The binder covers a loop and the adjoining helix face of a SirA-like family protein from Photobacterium leiognathi, a patch of proline and leucines with an arginine at either end. All structures and outcomes here are model predictions, not experimental results.

The target sequence: MEILSLDLTTQRCPLALLLAKRACAKLLSEQQLELRISDSGARSDIPRYLLNHGYIIDTVVNDNTQLVMLVKKGHASTC

The starting minibinder, 75 residues long and the first lead: QYHRDGYTVRFDGESRAVVELSRTMSFEAVLNKDGTWSVIFRTKYEVELYGAVPFAREEIADVLIDLAETVRALQ

Structure prediction before any mutation:
Amino acid sequence: MEILSLDLTTQRCPLALLLAKRACAKLLSEQQLELRISDSGARSDIPRYLLNHGYIIDTVVNDNTQLVMLVKKGHASTC
Amino acid sequence: QYHRDGYTVRFDGESRAVVELSRTMSFEAVLNKDGTWSVIFRTKYEVELYGAVPFAREEIADVLIDLAETVRALQ
Repeated sequence: MEILSLDLTTQRCPLALLLAKRACAKLLSEQQLELRISDSGARSDIPRYLLNHGYIIDTVVNDNTQLVMLVKKGHASTC
Repeated sequence: QYHRDGYTVRFDGESRAVVELSRTMSFEAVLNKDGTWSVIFRTKYEVELYGAVPFAREEIADVLIDLAETVRALQ
């Protein structure tokens, strides 16, 4: 199991979302991505995008300063 | 010029690329001396400068189109 990381704490949307989208699209089935997000807009938009596109999200930290999530690809049989 | 998914990316030399989302919205990428790209989002009311990002020259057109699609997904 490999955990990759992407720190978006200095970024805002739409660029933050694009960077998350590109990193998640490169994920292999055996990998997870740790995303760190601070901007309030990005903290709303990025999880919504990923869930709508079939990714599985596990929230590790959700406090006043950061959202930290583990993201992995969803299964095609999920429906 | 580069076409994908209904978008056209226009190049101005080797150091500048633009995609128009509408008559009032565009993304522009400008190549910096250090090899990174500055990304600029323009609207009717504002200009947003995004700092240097390390995209390869051959992928910048795809990045601009992906940005345009990303903005539409946030709507």

## Glu59→Lys

Glu59, on the binder's helix, forms a salt bridge with target Arg22. Compared with the current lead, the lysine mutant shows a predicted loss of affinity. It has no reliable pose, but repulsion from the arginine is a plausible cause.

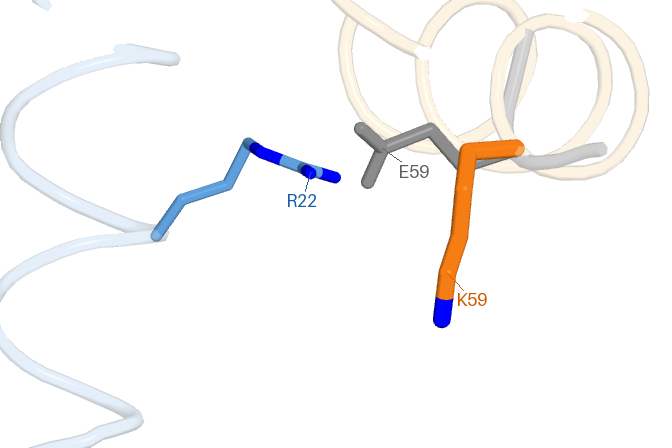
Glu59→Lys laid onto the earlier pose by target Arg22, with the old side chain gray, the new one orange and target residues blue. The close-ups each come from a single predicted structure, whose polar contacts are dashed; the discussion ignores those that don't recur across predictions.

## Glu59→Arg/Leu74→Phe

Glu59 pairs with target Arg22, while Leu74, at the helix's end, rests against target Asp45. In this mutant, predicted binding is weaker than in the current lead. No dependable complex emerges. A positive charge at 59 may again be responsible, though the phenylalanine could contribute.

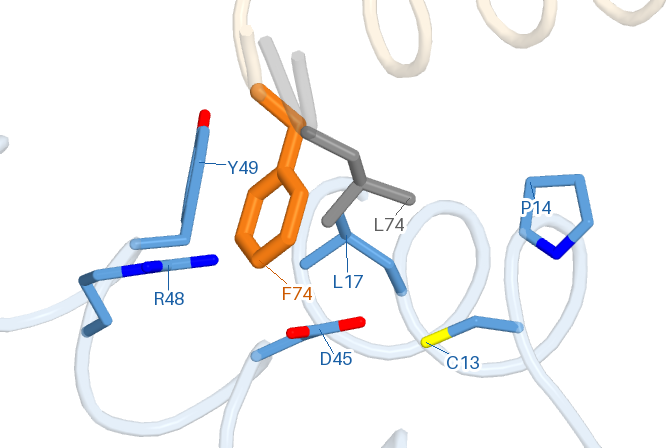
Leu74→Phe with target Cys13, Pro14, Leu17, Asp45, Arg48 and Tyr49.

## Glu48→Arg

Glu48, on the binder's sixth strand, makes a salt bridge to target Arg12. With arginine here, binding probably persists unchanged. The two arginines lie against each other despite their like charges, suggesting that the bridge contributes little.

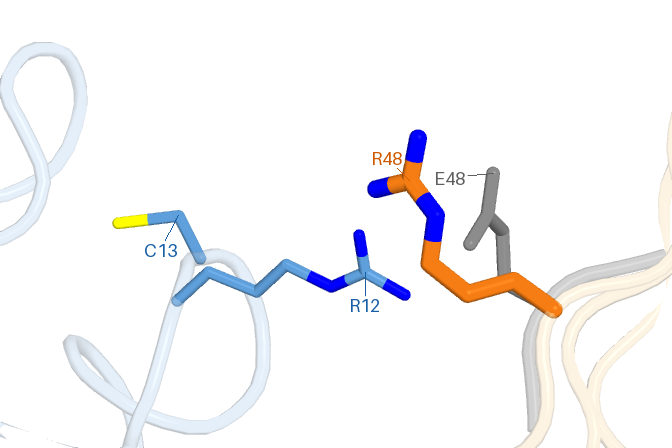
Glu48→Arg beside target Arg12 and Cys13.

## Glu48→Asp/Leu67→Glu

Glu48 pairs with target Arg12, and the helix residue Leu67 sits against target Pro14, Leu15 and Leu18. The mutant is predicted to perform far worse than the current lead. Its placement is uncertain. Burying a charge at 67 looks costly, but this pair cannot separate the two effects.

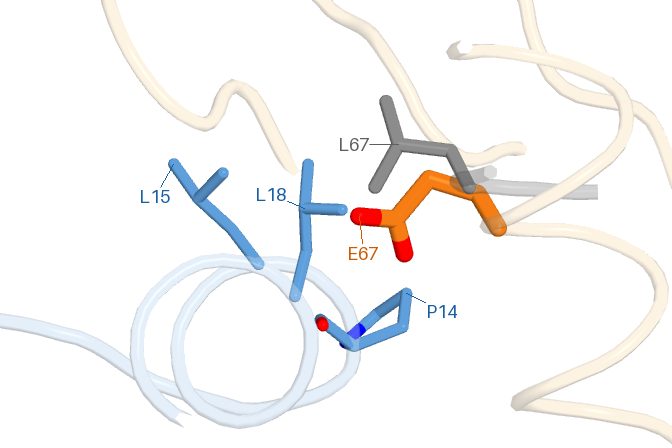
Leu67→Glu among target Pro14, Leu15 and Leu18.

## Leu67→Glu

Here only Leu67 changes, at its contact with target Pro14, Leu15 and Leu18. Built from the current lead, this mutant is predicted to be by far the weaker binder, and it finds no convincing pose. The glutamate alone is enough for a large loss, probably because it must shed water against a surface that offers no polar partner.

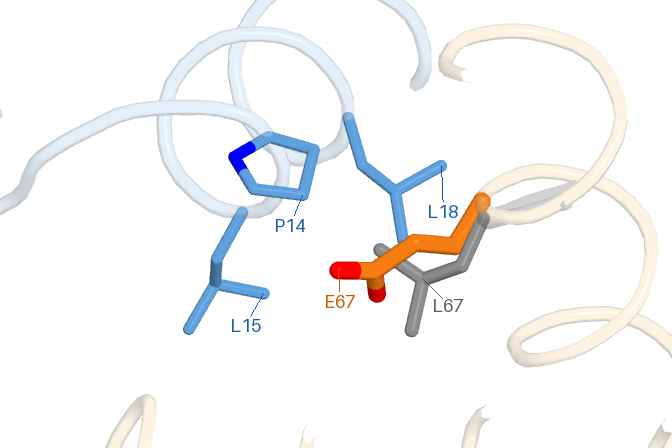
Leu67→Glu laid onto the earlier pose, with target Pro14, Leu15 and Leu18.

## Tyr50→Phe

Tyr50, on the sixth strand, touches target Arg12, Pro14 and Leu15 and hydrogen-bonds to the backbone of target Cys13. Its hydroxyl is removed, and the predicted outcome for binding is no change. The ring contacts all four residues, and binder Val53 reaches target Leu15, so the hydrogen bond appears dispensable.

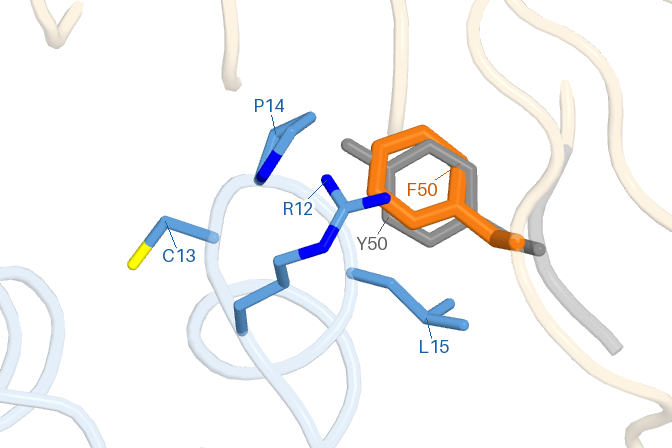
Tyr50→Phe with target Arg12, Cys13, Pro14 and Leu15.

## Tyr50→Leu

Leucine replaces the same tyrosine, which lies along target Arg12 to Leu15. Compared with the current lead, this binder shows a large predicted gain in affinity and becomes the new lead.

Leu50 still touches target Pro14 and Leu15, and its backbone now hydrogen-bonds to that of target Arg12. Binder Ala52 adds a backbone hydrogen bond to target Gln11, while binder Val39 and Val53 meet target Leu15. The smaller side chain probably lets the strand settle against the target loop in a way neither aromatic ring allows.

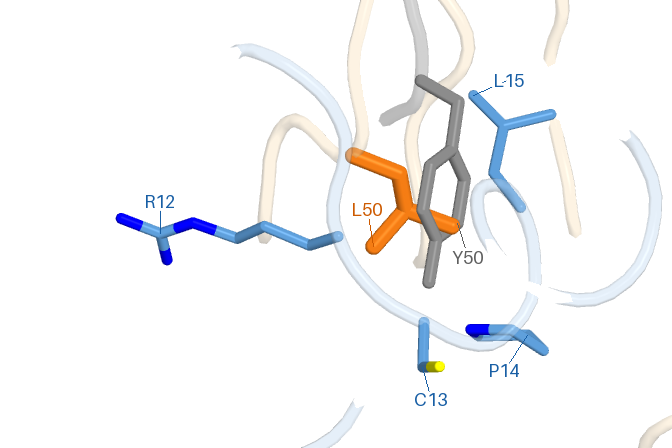
Tyr50→Leu with target Arg12, Cys13, Pro14 and Leu15.

## Leu67→Phe

Leu67 nestles among target Pro14, Leu15 and Leu18. With phenylalanine there, modelled binding is weaker than in the current lead.

The pose shifts, leaving the ring on target Leu15, Leu18 and Leu19. Binder Phe27 moves from target Pro14 to Leu18, and binder Val63 and Asp66 press against target Arg22. Binder Val39 loses target Leu15, and the Glu48 salt bridge breaks. The ring seems too bulky for the original fit.

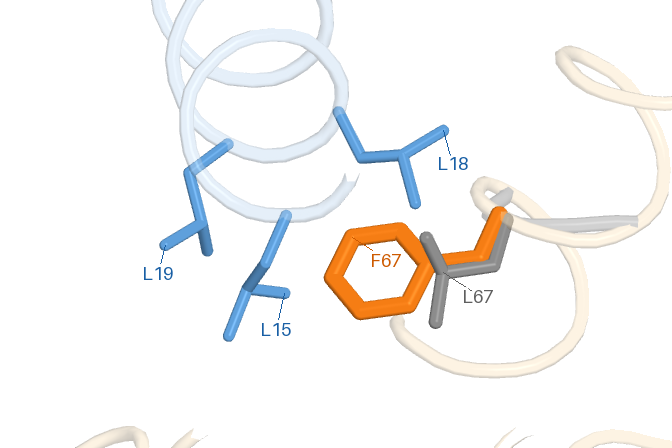
Leu67→Phe with target Leu15, Leu18 and Leu19, the old binder laid onto the new pose.

## Leu50→Phe/Val53→Thr

Leu50 bonds to the backbone of target Arg12 and touches target Pro14 and Leu15. On the same strand, Val53 contacts target Leu15 and Leu19. For this mutant, binding is expected to deteriorate sharply. No trustworthy pose results. The ring may crowd the loop, or threonine may be too polar for the leucines, or both.

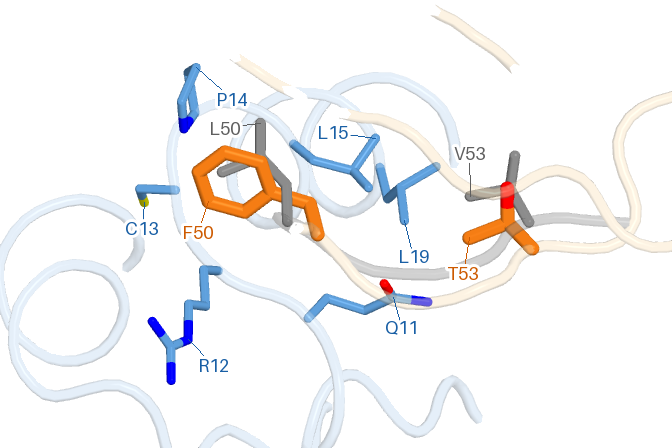
Leu50→Phe/Val53→Thr laid onto the earlier pose, with target Gln11 through Leu15 and Leu19.

## Glu48→Arg with Leu50

In the current lead, Glu48 still pairs with target Arg12. The arginine mutant performs on par with that lead in the prediction. Two positive charges now sit close together, perhaps tolerated because water screens them.

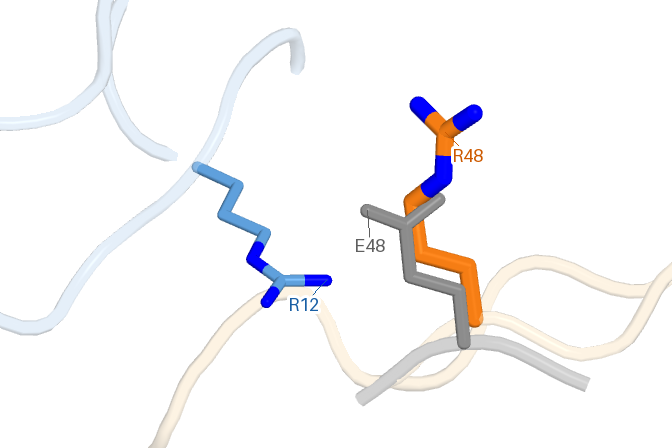
Glu48→Arg next to target Arg12.

## Val63→Thr

Val63, on the helix, only grazes target Leu18 and Arg22. Set against the current lead, the threonine mutant is the stronger predicted binder, and it is carried forward. Thr63 hydrogen-bonds to target Arg22, which loses contact with binder Phe55, while binder Glu48 gains packing against target Arg12. Threonine probably helps by offering a polar partner in nearly the shape of valine.

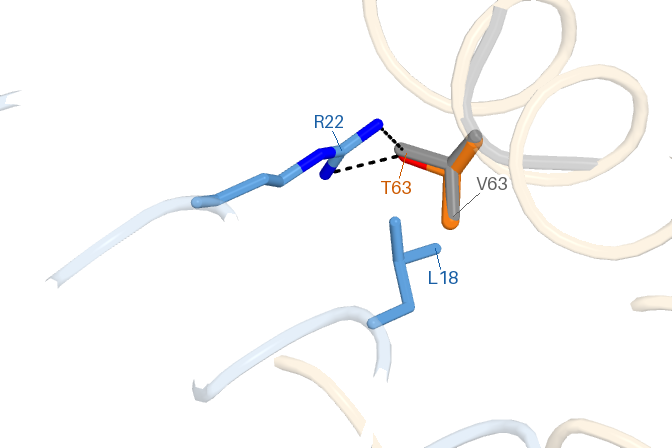
Val63→Thr with target Leu18 and Arg22.

## Glu48→Arg with Leu50 and Thr63

Glu48 now both leans on target Arg12 and forms a salt bridge with it. Its charge is reversed, and the computed result is essentially unchanged binding. The new arginine keeps the packing despite the like charge, while binder Thr70 loses target Leu17. Charge again seems unimportant here.

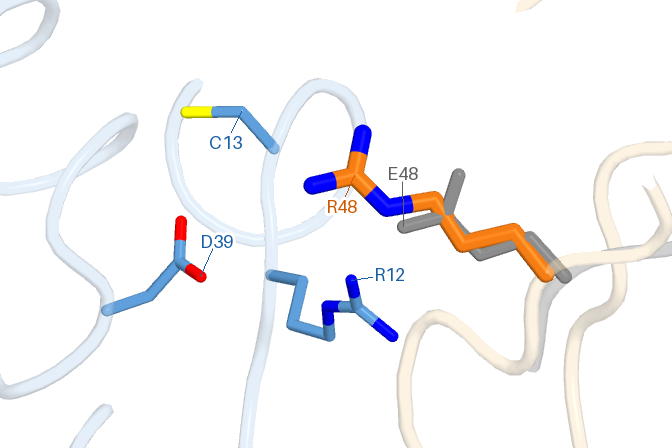
Glu48→Arg with target Arg12, Cys13 and Asp39.

## Leu74→Ala

In the current lead, Leu74 merely brushes target Leu17. The binder carrying alanine shows no appreciable change in predicted affinity. Ala74 makes no lasting contact, and binder Thr70 and Val71 lose target Leu17 and Pro14, respectively. These peripheral contacts apparently matter little.

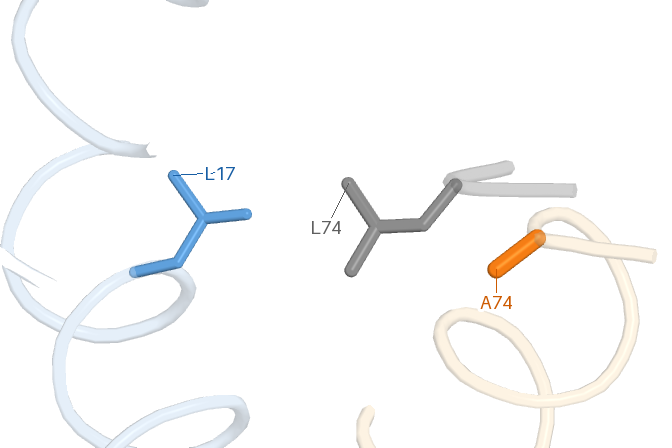
Leu74→Ala near target Leu17.

## Asp62→Tyr

Asp62, on the helix, has only marginal contact with target Arg22. In the tyrosine mutant, modelled binding is about as strong as in the current lead. The ring hardly reaches that arginine either, and binder Thr70 loses target Leu17. This position probably lies too far outside the interface to contribute.

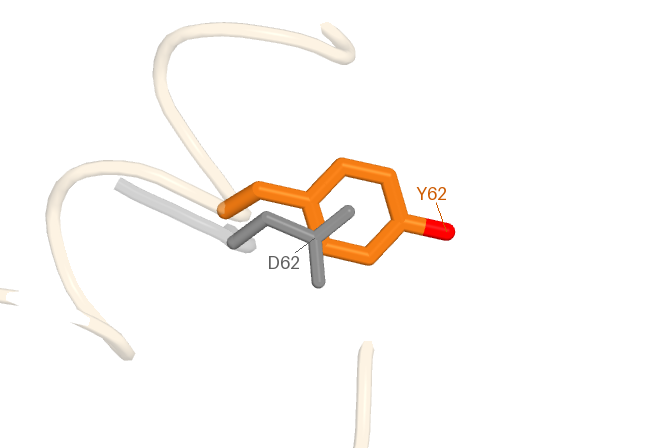
Asp62→Tyr, with no target residue close enough to draw.

## Leu67→Phe with Thr63

Leu67 still contacts target Pro14, Leu15 and Leu18. With phenylalanine in this background, predicted binding deteriorates greatly. The mutant cannot be placed reliably, which fits the idea that this site has too little room for a ring.

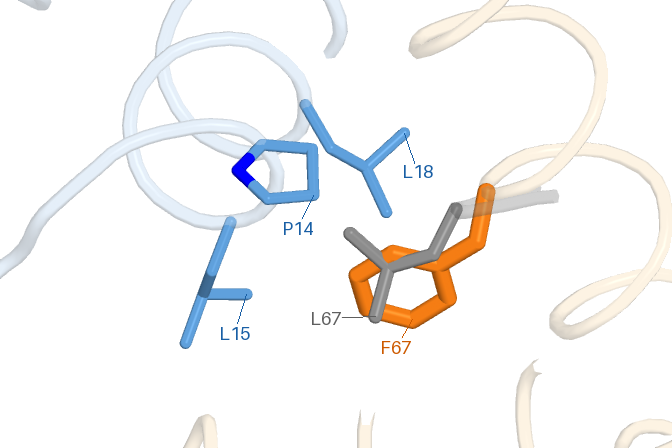
Leu67→Phe among target Pro14, Leu15 and Leu18.

## Leu50→Tyr/Thr63→Asp

Leu50 holds the backbone of target Arg12 and touches target Pro14 and Leu15, while Thr63 hydrogen-bonds to target Arg22. This mutant is computed to perform far worse than the current lead.

Tyr50 touches target Arg12 and Leu15 and bonds to the target's Cys13 backbone, and Asp63 forms a salt bridge with target Arg22. Binder Leu49 gains a backbone hydrogen bond, and binder Phe55 and Leu74 gain packing. However, the binder's Ala52 hydrogen bond disappears, as does packing by its Val39 and Glu48. Tyrosine probably undoes the strand's close fit, although aspartate may share the blame.

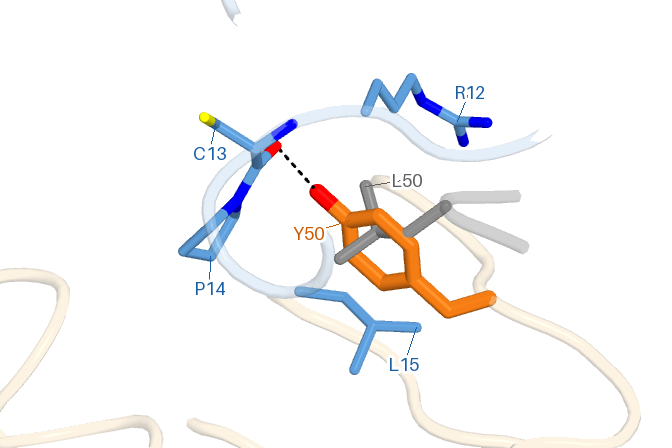
Leu50→Tyr with target Arg12, Cys13, Pro14 and Leu15.

## Val39→Phe/Thr70→Ile

Val39, on the fifth strand, touches target Leu15, and Thr70, on the helix, touches target Leu17. Both are enlarged, and the predicted outcome is an improvement in binding, making this the current lead.

Phe39 stays on target Leu15, while Ile70 meets target Pro14 and Leu18. Binder Val53 and Val71 give up target Leu15 and Pro14, respectively. Fuller coverage of the nonpolar patch is a likely explanation, but neither substitution can be credited alone.

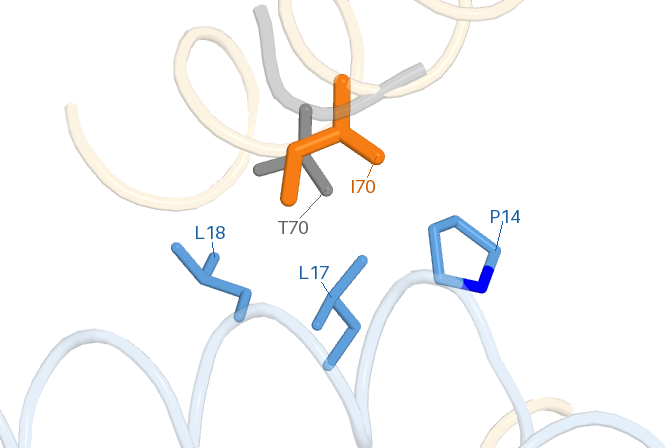
Thr70→Ile with target Pro14, Leu17 and Leu18.

## Asp66→Tyr

Asp66, on the helix, lies against target Leu18 and forms a salt bridge with target Arg22. Compared with the current lead, the tyrosine mutant shows a large predicted loss of affinity. Tyr66 still touches target Leu18, but the bridge is gone and binder Ile70 loses that leucine. Both the missing charge and the added bulk may matter.

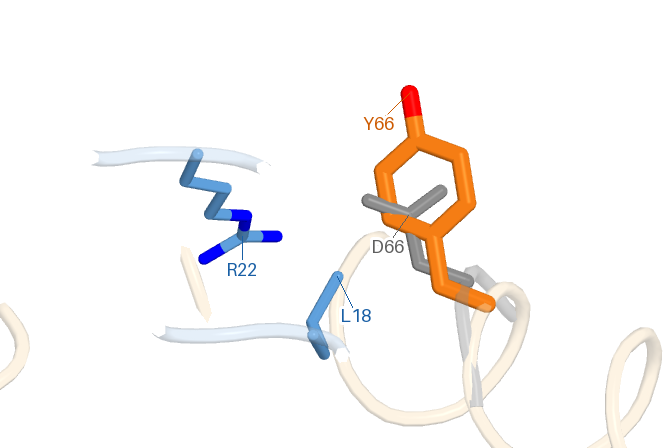
Asp66→Tyr with target Leu18 and Arg22.

## What the target wants

The best design carries Val39→Phe/Tyr50→Leu/Val63→Thr/Thr70→Ile and is predicted to bind far better than the start.

Its sequence: QYHRDGYTVRFDGESRAVVELSRTMSFEAVLNKDGTWSFIFRTKYEVELLGAVPFAREEIADTLIDLAEIVRALQ

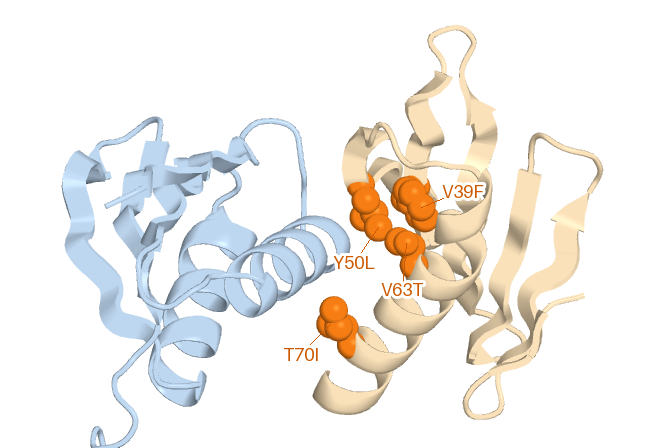
The final complex, with the target pale blue, the binder pale orange and side chains that differ from the start as orange spheres.

The predictions favor closely fitted nonpolar side chains over target Pro14, Leu15, Leu18 and Leu19. On the binder, that means leucine at 50 and 67, supported by Phe39 and Ile70 as a pair, with Phe27, Val53 and Phe55 completing the contact. Leucine at 50 also goes with backbone hydrogen bonds to target Gln11 and Arg12. Around target Arg22, they favor a hydroxyl at binder position 63 and an aspartate at 66.

Binder positions 48, 62 and 74 tolerate the substitutions tried, so a salt bridge to target Arg12 looks optional. The predictions argue against an aromatic ring at 50, a ring or a negative charge at 67, a positive charge at 59, and trading Asp66 for a bulky neutral residue.